Student: The target is an endonuclease/exonuclease/phosphatase family protein from Flavobacteriaceae: MLLIIVFVPYGLFENIRTKKRIWVFNTHFDHVGELARIESTKLIINKINAVNTKNYSIILTGDFNLEDSAESIKLLSAQLHDSKLHALQKHGPEGTFNAFKFDKPVITRIDYIFTSPNVTVNKYAVLSDSDHCRYPSDHLPVYTELDIK

The starting antibody Fv, with heavy (HC) and light (LC) chains each numbered sequentially, is: VH: DVQLQESGPSLVKPSQTLSLTCSVTGDSITLFYWSWIRKFPGNRLEYMGFVNGNGGTDYNPSLKSRISITRDTSKNQYYLDLNSVTTEDTATYYCANGLLYYWGQGTLVTVSA VL: DIVLTQSPATLSVTPGNSVSLSCRASQSIGKTLHWYQQKSHESPRLLIKYANMLESGIPSRFSGSGSGTDFTLSINSVETEDFGMYFCQQSYNTQFTFGGGTKLEIK

Backbone model:
């Protein structure tokens, strides 16, 4: 049995006007092997299920350090909405990781916002603003506009 | 790799409850969402609903008064109960993961006297 | 409910020819439209997800296009193993619906 230690900050949020509630989970996969990432992904899913006893909507965000072809991303995408793929409208580059190379296309995506199936993803964008040909981070911000049930 | 397999009776009498089991291997059913779908004679597919890893459900409104989807995490199985069946419930029943990427083989259930 | 209308109901084709199958949604669903193949005595097999993303292991002669309400599945140079039923399915909301299907048969 592989021992895995995962930090997953999370919180329950409530829209003050509609009183709708949503769990938001955030994770960061560092440079671990693929088998460890698969097991970490399953631990995150089990944590989500343990805290979400009222069946609220779920947002799982983070830097997974994995592209779409990875087995961990495929596992998540088979069960949760990948907000990039599910969105009605999409804006920005295909990727999220710029590696501080402002003169290259951003095609590597390792930052994700997953949602539970009962969340409608209206918009997905990767924000590619720069200041004097410089990015503020080696990762571009990911923005979504969601309708929460 | 996730595998799903349906089991249960192939013949059910009208007014009885149709009960099916989906056995899941490869992953725990506490992971995410698990669905039931049926295909009628004439090739019409109908999504029936899901159960999630913590037991929450979402049902097709057309079935809401008759359907129950439950799970037993100790057996890694989830279940379909459809009450008060008629001959119009004759169909091939499939279990699948929540977004319908992986499907079981299907089981034909005939409702007749 | 979001109604998906597939046309034609039946499409007869000689192997080697190319075909296109239509799916029309009753409201805009972006690209949340998926295509399945179902051969006799088999379960549905996912071909295309999100209108145009080819699923792993599916031959490249299959392709999808469309957004909003009008979607097309194309099969370039149909092979004998491609005959069967084809269904579209929407995942815009949790009330998933399927099209009525197109039967692809040998001419």
């Amino acid at each position: 049995m592989l021992l895995i230690i995962v930090f997953v900050p999370y919180g329950l949020f409530e829209n003050i006007r509609t009183k709708k509630r949503i769990w938001v989970f955030n994770t960061h996969f560092d440079h671990v092997g693929e088998l460890a990432r698969i097991e970490s992904t399953k631990l995150i899913i089990n944590k989500i299920n343990a805290v979400n006893t009222k069946n609220y909507s779920i947002i799982l965000t983070g830097d997974f350090n994995l592209e779409d072809s990875a087995e961990s991303i495929k596992l998540l995408s088979a069960q949760l909405h990948d907000s990039k793929l599910h969105a009605l409208q999409k804006h920005g580059p295909e990727g999220t990781f710029n590696a501080f190379k402002f003169d290259k296309p951003v095609i590597t995506r390792i930052d994700y916002i997953f949602t539970s199936p009962n969340v409608t993803v209206n918009k997905y964008a990767v924000l590619s603003d720069s200041d004097h040909c410089r990015y503020p981070s080696d990762h571009l911000p990911v923005y979504t506009e969601l309708d929460i049930k | 790799d996730v595998q799903l397999q349906e089991s249960g009776p192939s013949l059910v009498k009208p007014s009885q409850t149709l009960s099916l089991t989906c056995s899941v291997t490869g992953d725990s059913i506490t992971l995410f969402y698990w669905s039931w779908i049926r295909k009628f004679p004439g090739n019409r597919l109908e999504y029936m609903g899901f159960v999630n890893g913590n037991g929450g459900t979402d049902y097709n409104p057309s079935l809401k008064s008759r359907i129950s989807i439950t799970r037993d995490t100790s057996k890694n199985q989830y279940y379909l109960d459809l009450n008060s069946v008629t001959t119009e419930d004759t169909a091939t029943y499939y279990c699948a993961n929540g977004l319908l990427y992986y499907w079981g083989q299907g089981t034909l259930v005939t409702v007749s006297a | 409910d979001i109604v998906l209308t597939q046309s034609p109901a039946t499409l007869s084709v000689t192997p080697g020819n190319s075909v296109s199958l239509s799916c029309r949604a009753s409201q805009s669903i972006g690209k949340t439209l998926h295509w399945y193949q179902q051969k006799s005595h088999e379960s549905p097999r996912l071909l295309i997800k999100y209108a145009n993303m080819l699923e792993s292991g599916i031959p490249s002669r299959f392709s999808g296009s469309g957004s909003g309400t009008d979607f097309t599945l194309s099969i370039n140079s149909v092979e004998t193993e491609d005959f069967g039923m084809y269904f579209c399915q929407q995942s815009y909301n949790t009330q998933f619906t399927f099209g009525g299907g197109t039967k692809l048969e040998i001419k």

Tutor: All structures and changes in binding here come from prediction, not measurement.

Student: What happens with HC N52->Q in CDR-H2 and LC T94->N in CDR-L3?

Tutor: Predicted binding is essentially unchanged. HC Q52 is a longer amide that still hydrogen-bonds to target N55, and LC N94 rests against target P117 and N118 as threonine does. The starting design remains the running best.

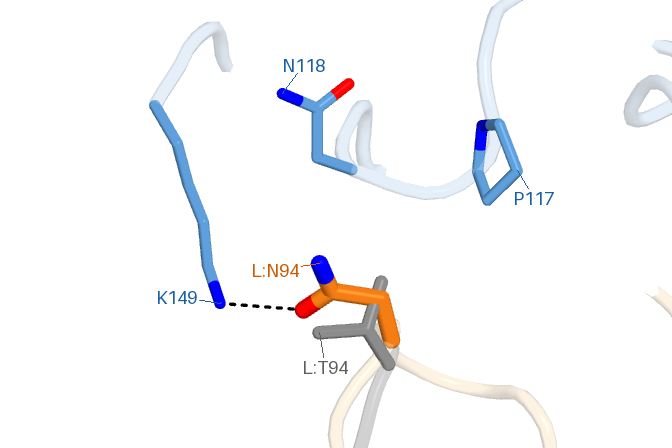
LC T94->N near target P117, N118 and K149, with the old side chain gray, the new one orange and target residues blue. The close-ups each come from a single predicted structure, whose polar contacts are dashed; the text follows the consensus of the predictions, so the two can differ.

Student: How about HC W34->D in CDR-H1 with LC Y50->L in CDR-L2?

Tutor: This candidate ranks about level, so it is not kept. HC W34 only grazes target Q79, and aspartate makes no lasting contact. Leucine takes over the packing of LC Y50 against target L85 and H86, suggesting that a nonpolar side chain can serve there without a ring.

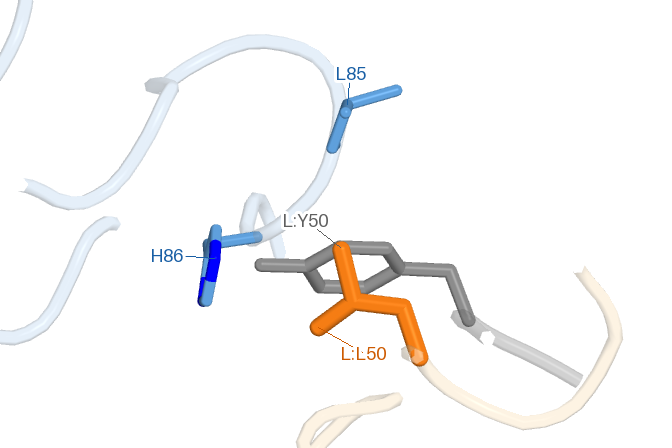
LC Y50->L beside target L85 and H86.

Student: And HC G56->R in CDR-H2 with LC Y50->K?

Tutor: That is a large predicted loss, and the antibody can no longer be placed reliably. Lysine would bring charge to the contact with target L85 and H86, while arginine would add bulk where glycine skims target N55. Either could be responsible.

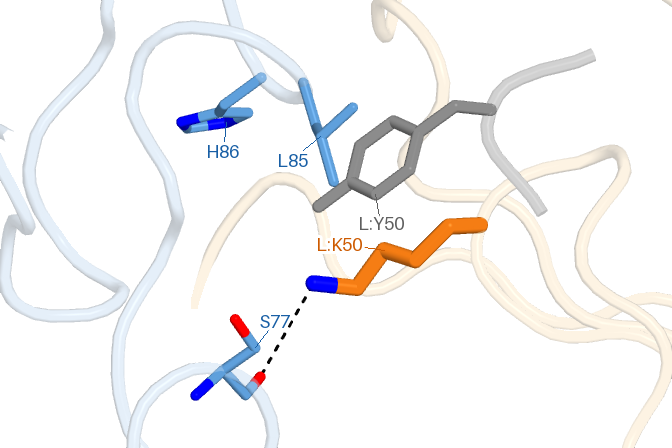
LC Y50->K with target S77, L85 and H86.

Student: What do HC N54->S in CDR-H2 and LC G30->R in CDR-L1 do?

Tutor: They are predicted to weaken binding. HC N54 hydrogen-bonds to the backbone of target N52, whereas the shorter serine bonds to that of target N49. LC R30 reaches target L88, T120 and N122, but LC Y92 loses its contact with target L88. The arginine may be competing with its neighbor, though the mutations are not separated.

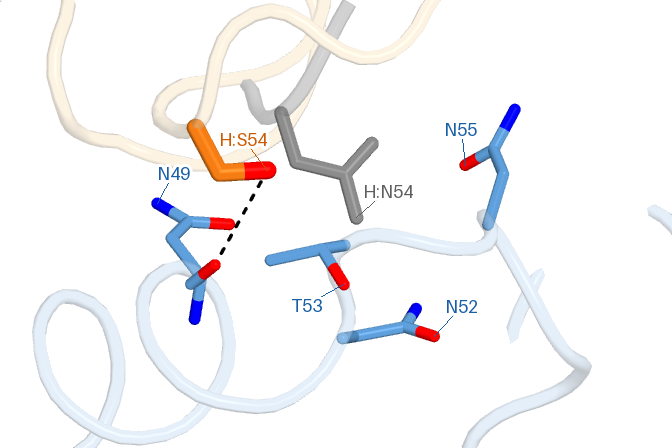
HC N54->S among target N49, N52, T53 and N55.

Student: What about HC T30->S in CDR-H1 and HC Y101->W in CDR-H3?

Tutor: Little change in binding is expected. Serine keeps the backbone hydrogen bond to target N49 but drops threonine's bond to target N46. Tryptophan covers target A78 just as tyrosine does, so the larger ring finds no new partner. Neither is carried forward.

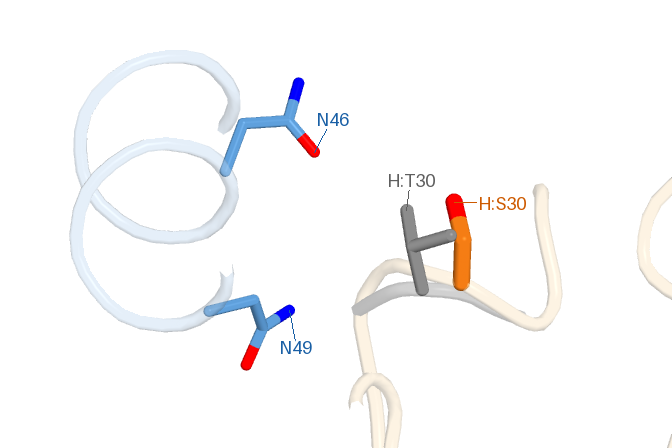
HC T30->S beside target N46 and N49.

Student: Suppose we take LC T32->D in CDR-L1 with LC Y50->F.

Tutor: The pair ranks far worse, with no trustworthy binding arrangement. Both original residues lie against target H86. Since leucine is tolerated at LC 50 in an earlier pair, the missing hydroxyl seems a less likely cause than aspartate, whose charge is costly to bury.

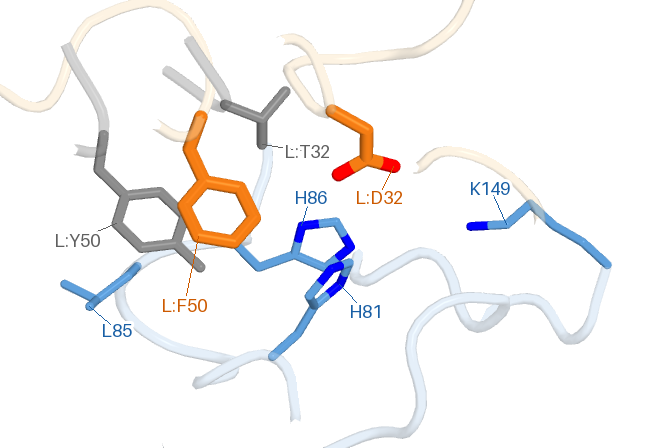
LC Y50->F and LC T32->D with target H81, L85, H86 and K149.

Student: How does HC Y33->K in CDR-H1 fare with LC T32->S?

Tutor: It is computed to be strongly unfavorable, and the docking becomes uncertain. In the running best, HC Y33 lies against target P117 and makes a backbone hydrogen bond to target Q79. Lysine lacks the flat face that suits proline, which may matter more than trimming a methyl group beside target H86.

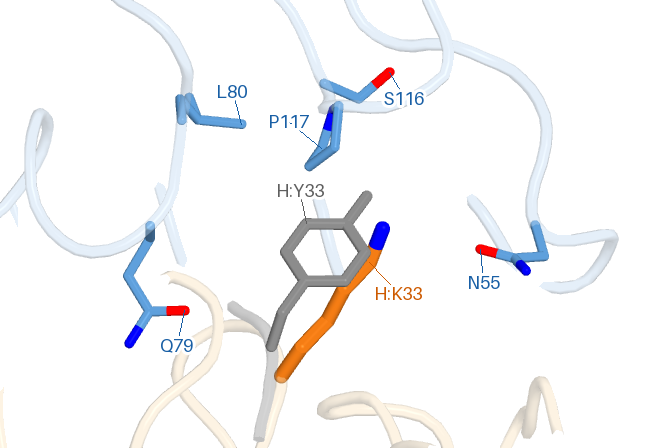
HC Y33->K with target N55, Q79, L80, S116 and P117.

Student: What comes of HC D58->E in CDR-H2 and LC S28->L in CDR-L1?

Tutor: A predicted gain, making this the running best. HC D58 brushes target K149, while the longer glutamate brushes target N118. LC L28 just reaches target L88, where serine has no stable contact. Meanwhile, the backbone bond to target Q79 passes from HC Y33 to HC L31. These light contacts do not clearly explain the gain.

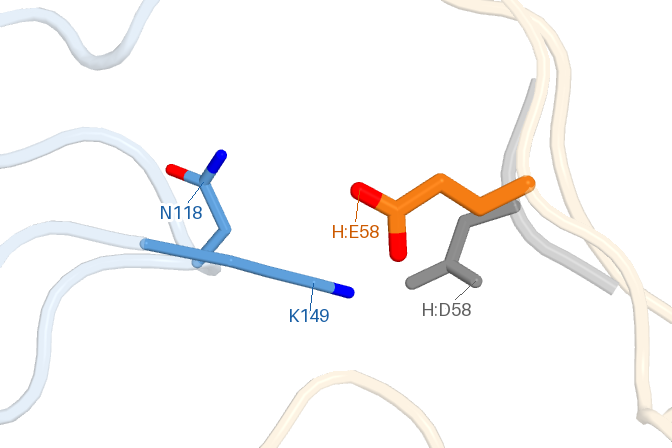
HC D58->E near target N118 and K149.

Student: On that background, what about HC L31->K in CDR-H1 and LC Y92->R in CDR-L3?

Tutor: Together they are expected to hurt binding. HC L31 sits against target K42 and I45 on a helix. Lysine keeps only I45 and loses the backbone bond to target Q79, perhaps because like charges keep it from K42. LC R92 retains tyrosine's contact with target L88, gives up T120, and adds hydrogen bonds to target N122 and the V121 backbone.

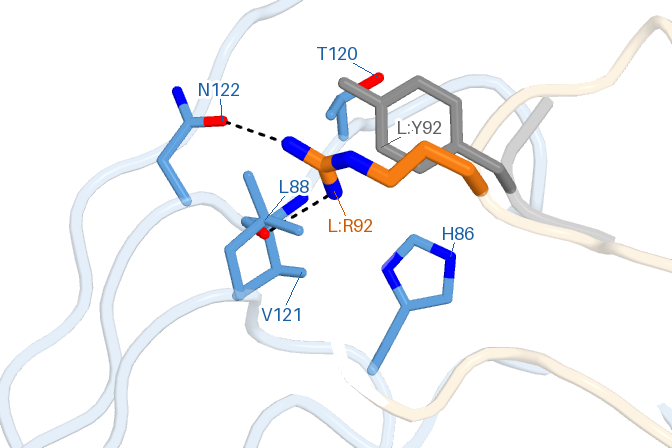
LC Y92->R with target H86, L88, T120, V121 and N122.

Student: What if HC L31->K comes with LC T32->S instead?

Tutor: Predicted binding holds roughly steady, and the running best stays. Lysine again keeps only target I45, while serine hydrogen-bonds to target H86 where threonine simply packs. The antibody also shifts position, so this is no clean test of either mutation. Still, serine's tolerance here points toward HC Y33->K as the cause of that earlier loss.

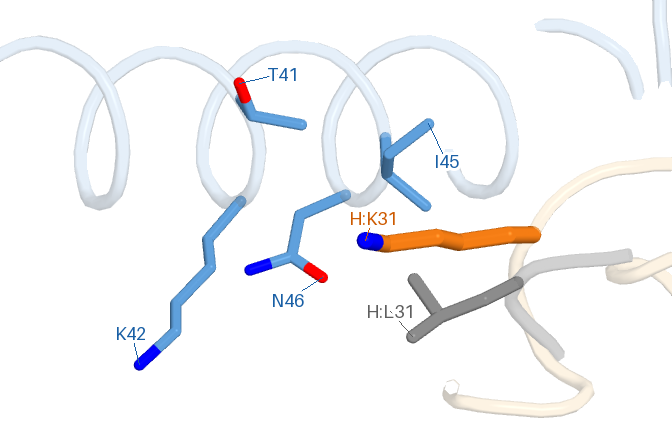
HC L31->K beside target T41, K42, I45 and N46.

Student: How do HC N52->D and HC G53->Q, both in CDR-H2, turn out?

Tutor: They are predicted to weaken binding sharply. Aspartate preserves the hydrogen bond to target N55 but adds charge. Glutamine presses against target N49, which glycine hardly meets, and HC N54 loses its own contact there. Crowding, lost glycine flexibility or the charge could each contribute.

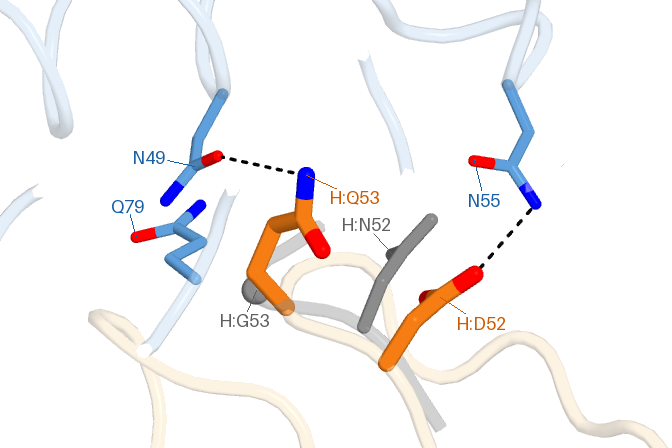
HC G53->Q and HC N52->D with target N49, N55 and Q79.

Student: And HC F32->P in CDR-H1 with HC N54->R?

Tutor: This candidate ranks much worse. The phenylalanine ring covers target L75 and A78, whereas proline reaches only Q79 and constrains the backbone. Arginine spreads over target N49, A50 and T53, trading the bond to the target N52 backbone for one to N49. Serine makes that same trade in another predicted loss, hinting that asparagine fits best, though neither is tested alone.

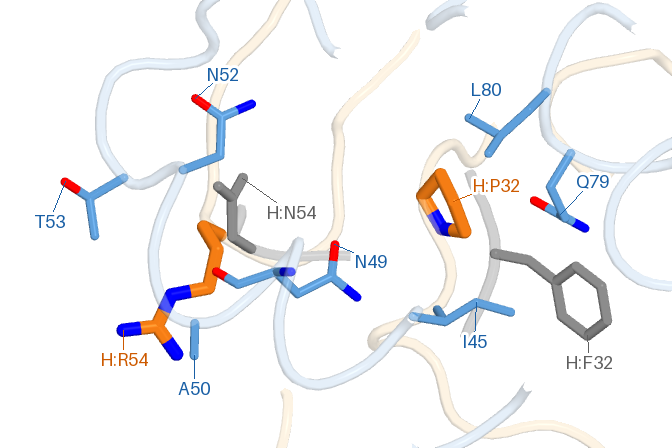
HC N54->R and HC F32->P with target I45, N49, A50, N52, T53, Q79 and L80.

Student: What about LC Y92->R with LC Q95->P, also in CDR-L3?

Tutor: This pair is predicted to strengthen binding and becomes the running best. Arginine keeps tyrosine's contacts with target L88 and T120, and hydrogen-bonds to T120, N122 and the V121 backbone. Its long stem and hydrogen-donating tip suit an exposed strand. Proline only skims target K149, but glutamine has no consistent contact at all, and proline may steady the loop. Since LC R92 also appears in a predicted loss, the credit belongs to the pair.

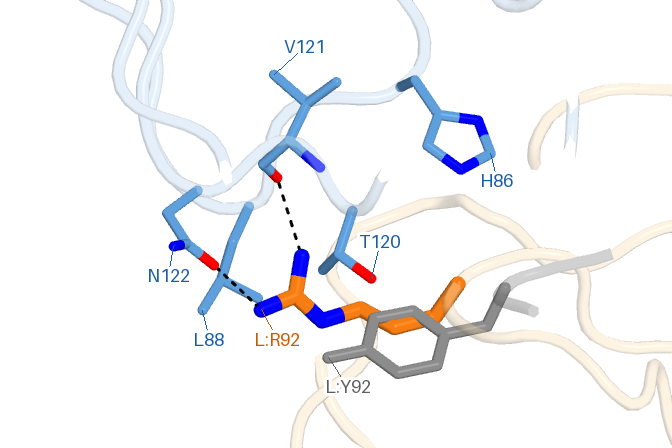
LC Y92->R alongside target H86, L88, T120, V121 and N122.

Student: From there, what do HC F32->Y and LC N93->Y in CDR-L3 do?

Tutor: The computed effect is neutral, so neither is kept. HC Y32 meets target L75 and Q79 as phenylalanine does, so there seems to be room for a hydroxyl. LC Y93 gives up asparagine's hydrogen bond to target T120 without an evident net cost.

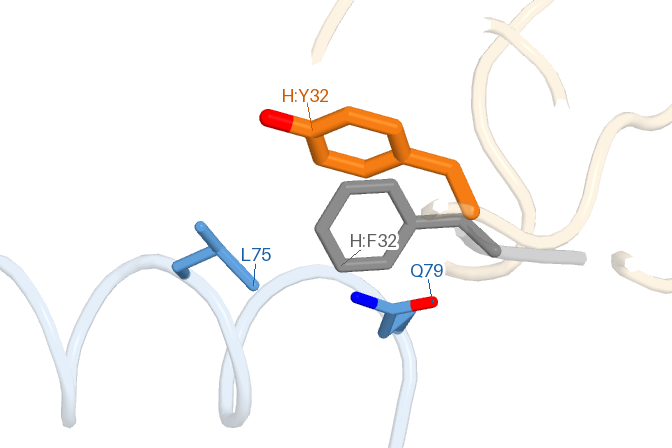
HC F32->Y beside target L75 and Q79.

Student: How about HC F50->P in CDR-H2 and HC L99->F in CDR-H3?

Tutor: The candidate ranks about the same and is set aside. Proline abandons the contact of HC F50 with target N118. HC F99 keeps leucine's contacts with target A78, Q79, L80 and P117 and extends to S77 and H81. The two effects may cancel, or both may be small.

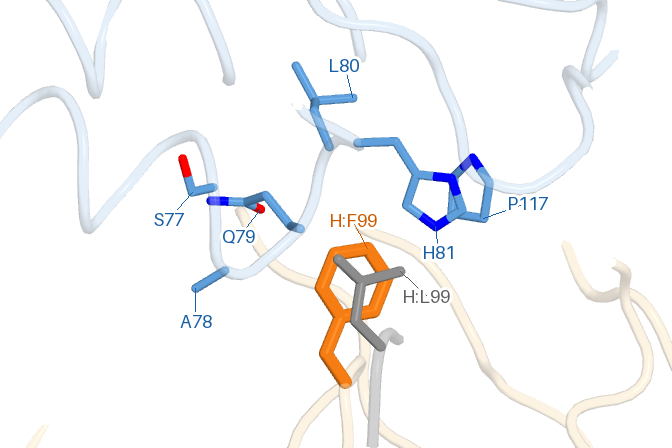
HC L99->F among target S77, A78, Q79, L80, H81 and P117.

Student: And HC Y33->P with HC G98->R in CDR-H3?

Tutor: That is a predicted loss. HC Y33 now spans target L80, S116 and P117, while proline touches only Q79. Arginine reaches target P117, but the backbone hydrogen bonds from both positions to target Q79 disappear. Proline has no amide hydrogen to donate, and arginine may crowd the space that glycine leaves open.

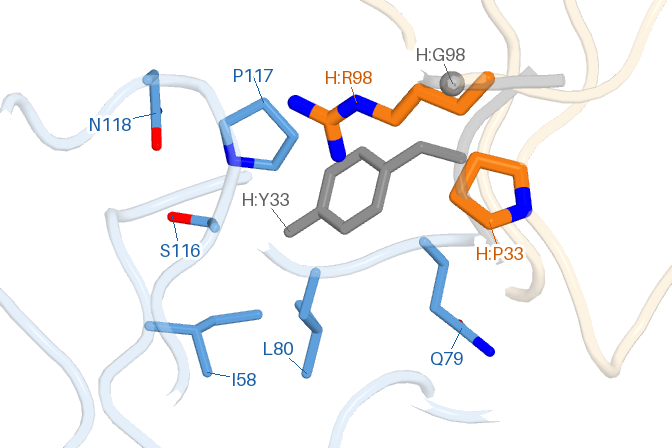
HC Y33->P and HC G98->R with target I58, Q79, L80, S116, P117 and N118.

Student: Which design comes out best overall?

Tutor: The one carrying HC D58->E, LC S28->L, LC Y92->R and LC Q95->P. It ranks better than the start and has a confidently predicted interface, in which HC E58 hydrogen-bonds to target N118 and forms a salt bridge with target K149.

Its sequence is: VH: DVQLQESGPSLVKPSQTLSLTCSVTGDSITLFYWSWIRKFPGNRLEYMGFVNGNGGTEYNPSLKSRISITRDTSKNQYYLDLNSVTTEDTATYYCANGLLYYWGQGTLVTVSA VL: DIVLTQSPATLSVTPGNSVSLSCRASQLIGKTLHWYQQKSHESPRLLIKYANMLESGIPSRFSGSGSGTDFTLSINSVETEDFGMYFCQQSRNTPFTFGGGTKLEIK

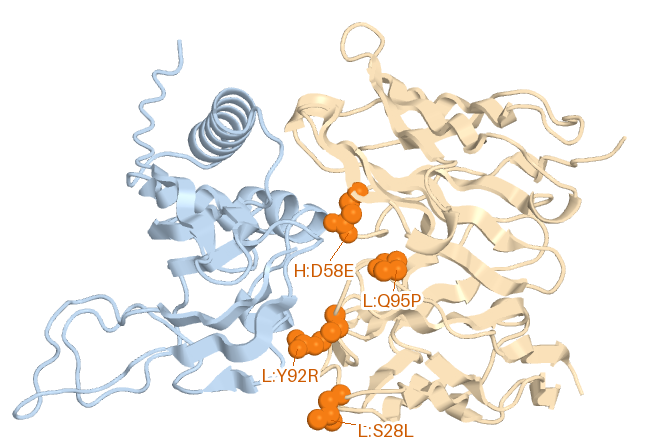
The whole final complex, with the target pale blue, the binder pale orange and side chains that differ from the start as orange spheres.

Student: So what does this target want from a binder?

Tutor: Around target L75 to L80 and P117, the predictions favor aromatic rings at HC 32 and 33, leucine or phenylalanine at HC 99, and glycine at HC 98, preserving the backbone bonds to target Q79. Near target N49 to N55, they favor neutral amides at HC 52 and 54 and glycines at HC 53 and 56. Target L85 and H86 appear to suit tyrosine or leucine at LC 50 and a small hydroxyl side chain at LC 32.

At the edges, the predicted gains come from HC E58 with LC L28, and from LC R92 with LC P95 beside the target's T120 to N122 strand. Although every mutation comes paired, the predictions argue against charge beside target H86, extra bulk at HC 53, 54 and 56, and removing the rings at HC 32 and 33.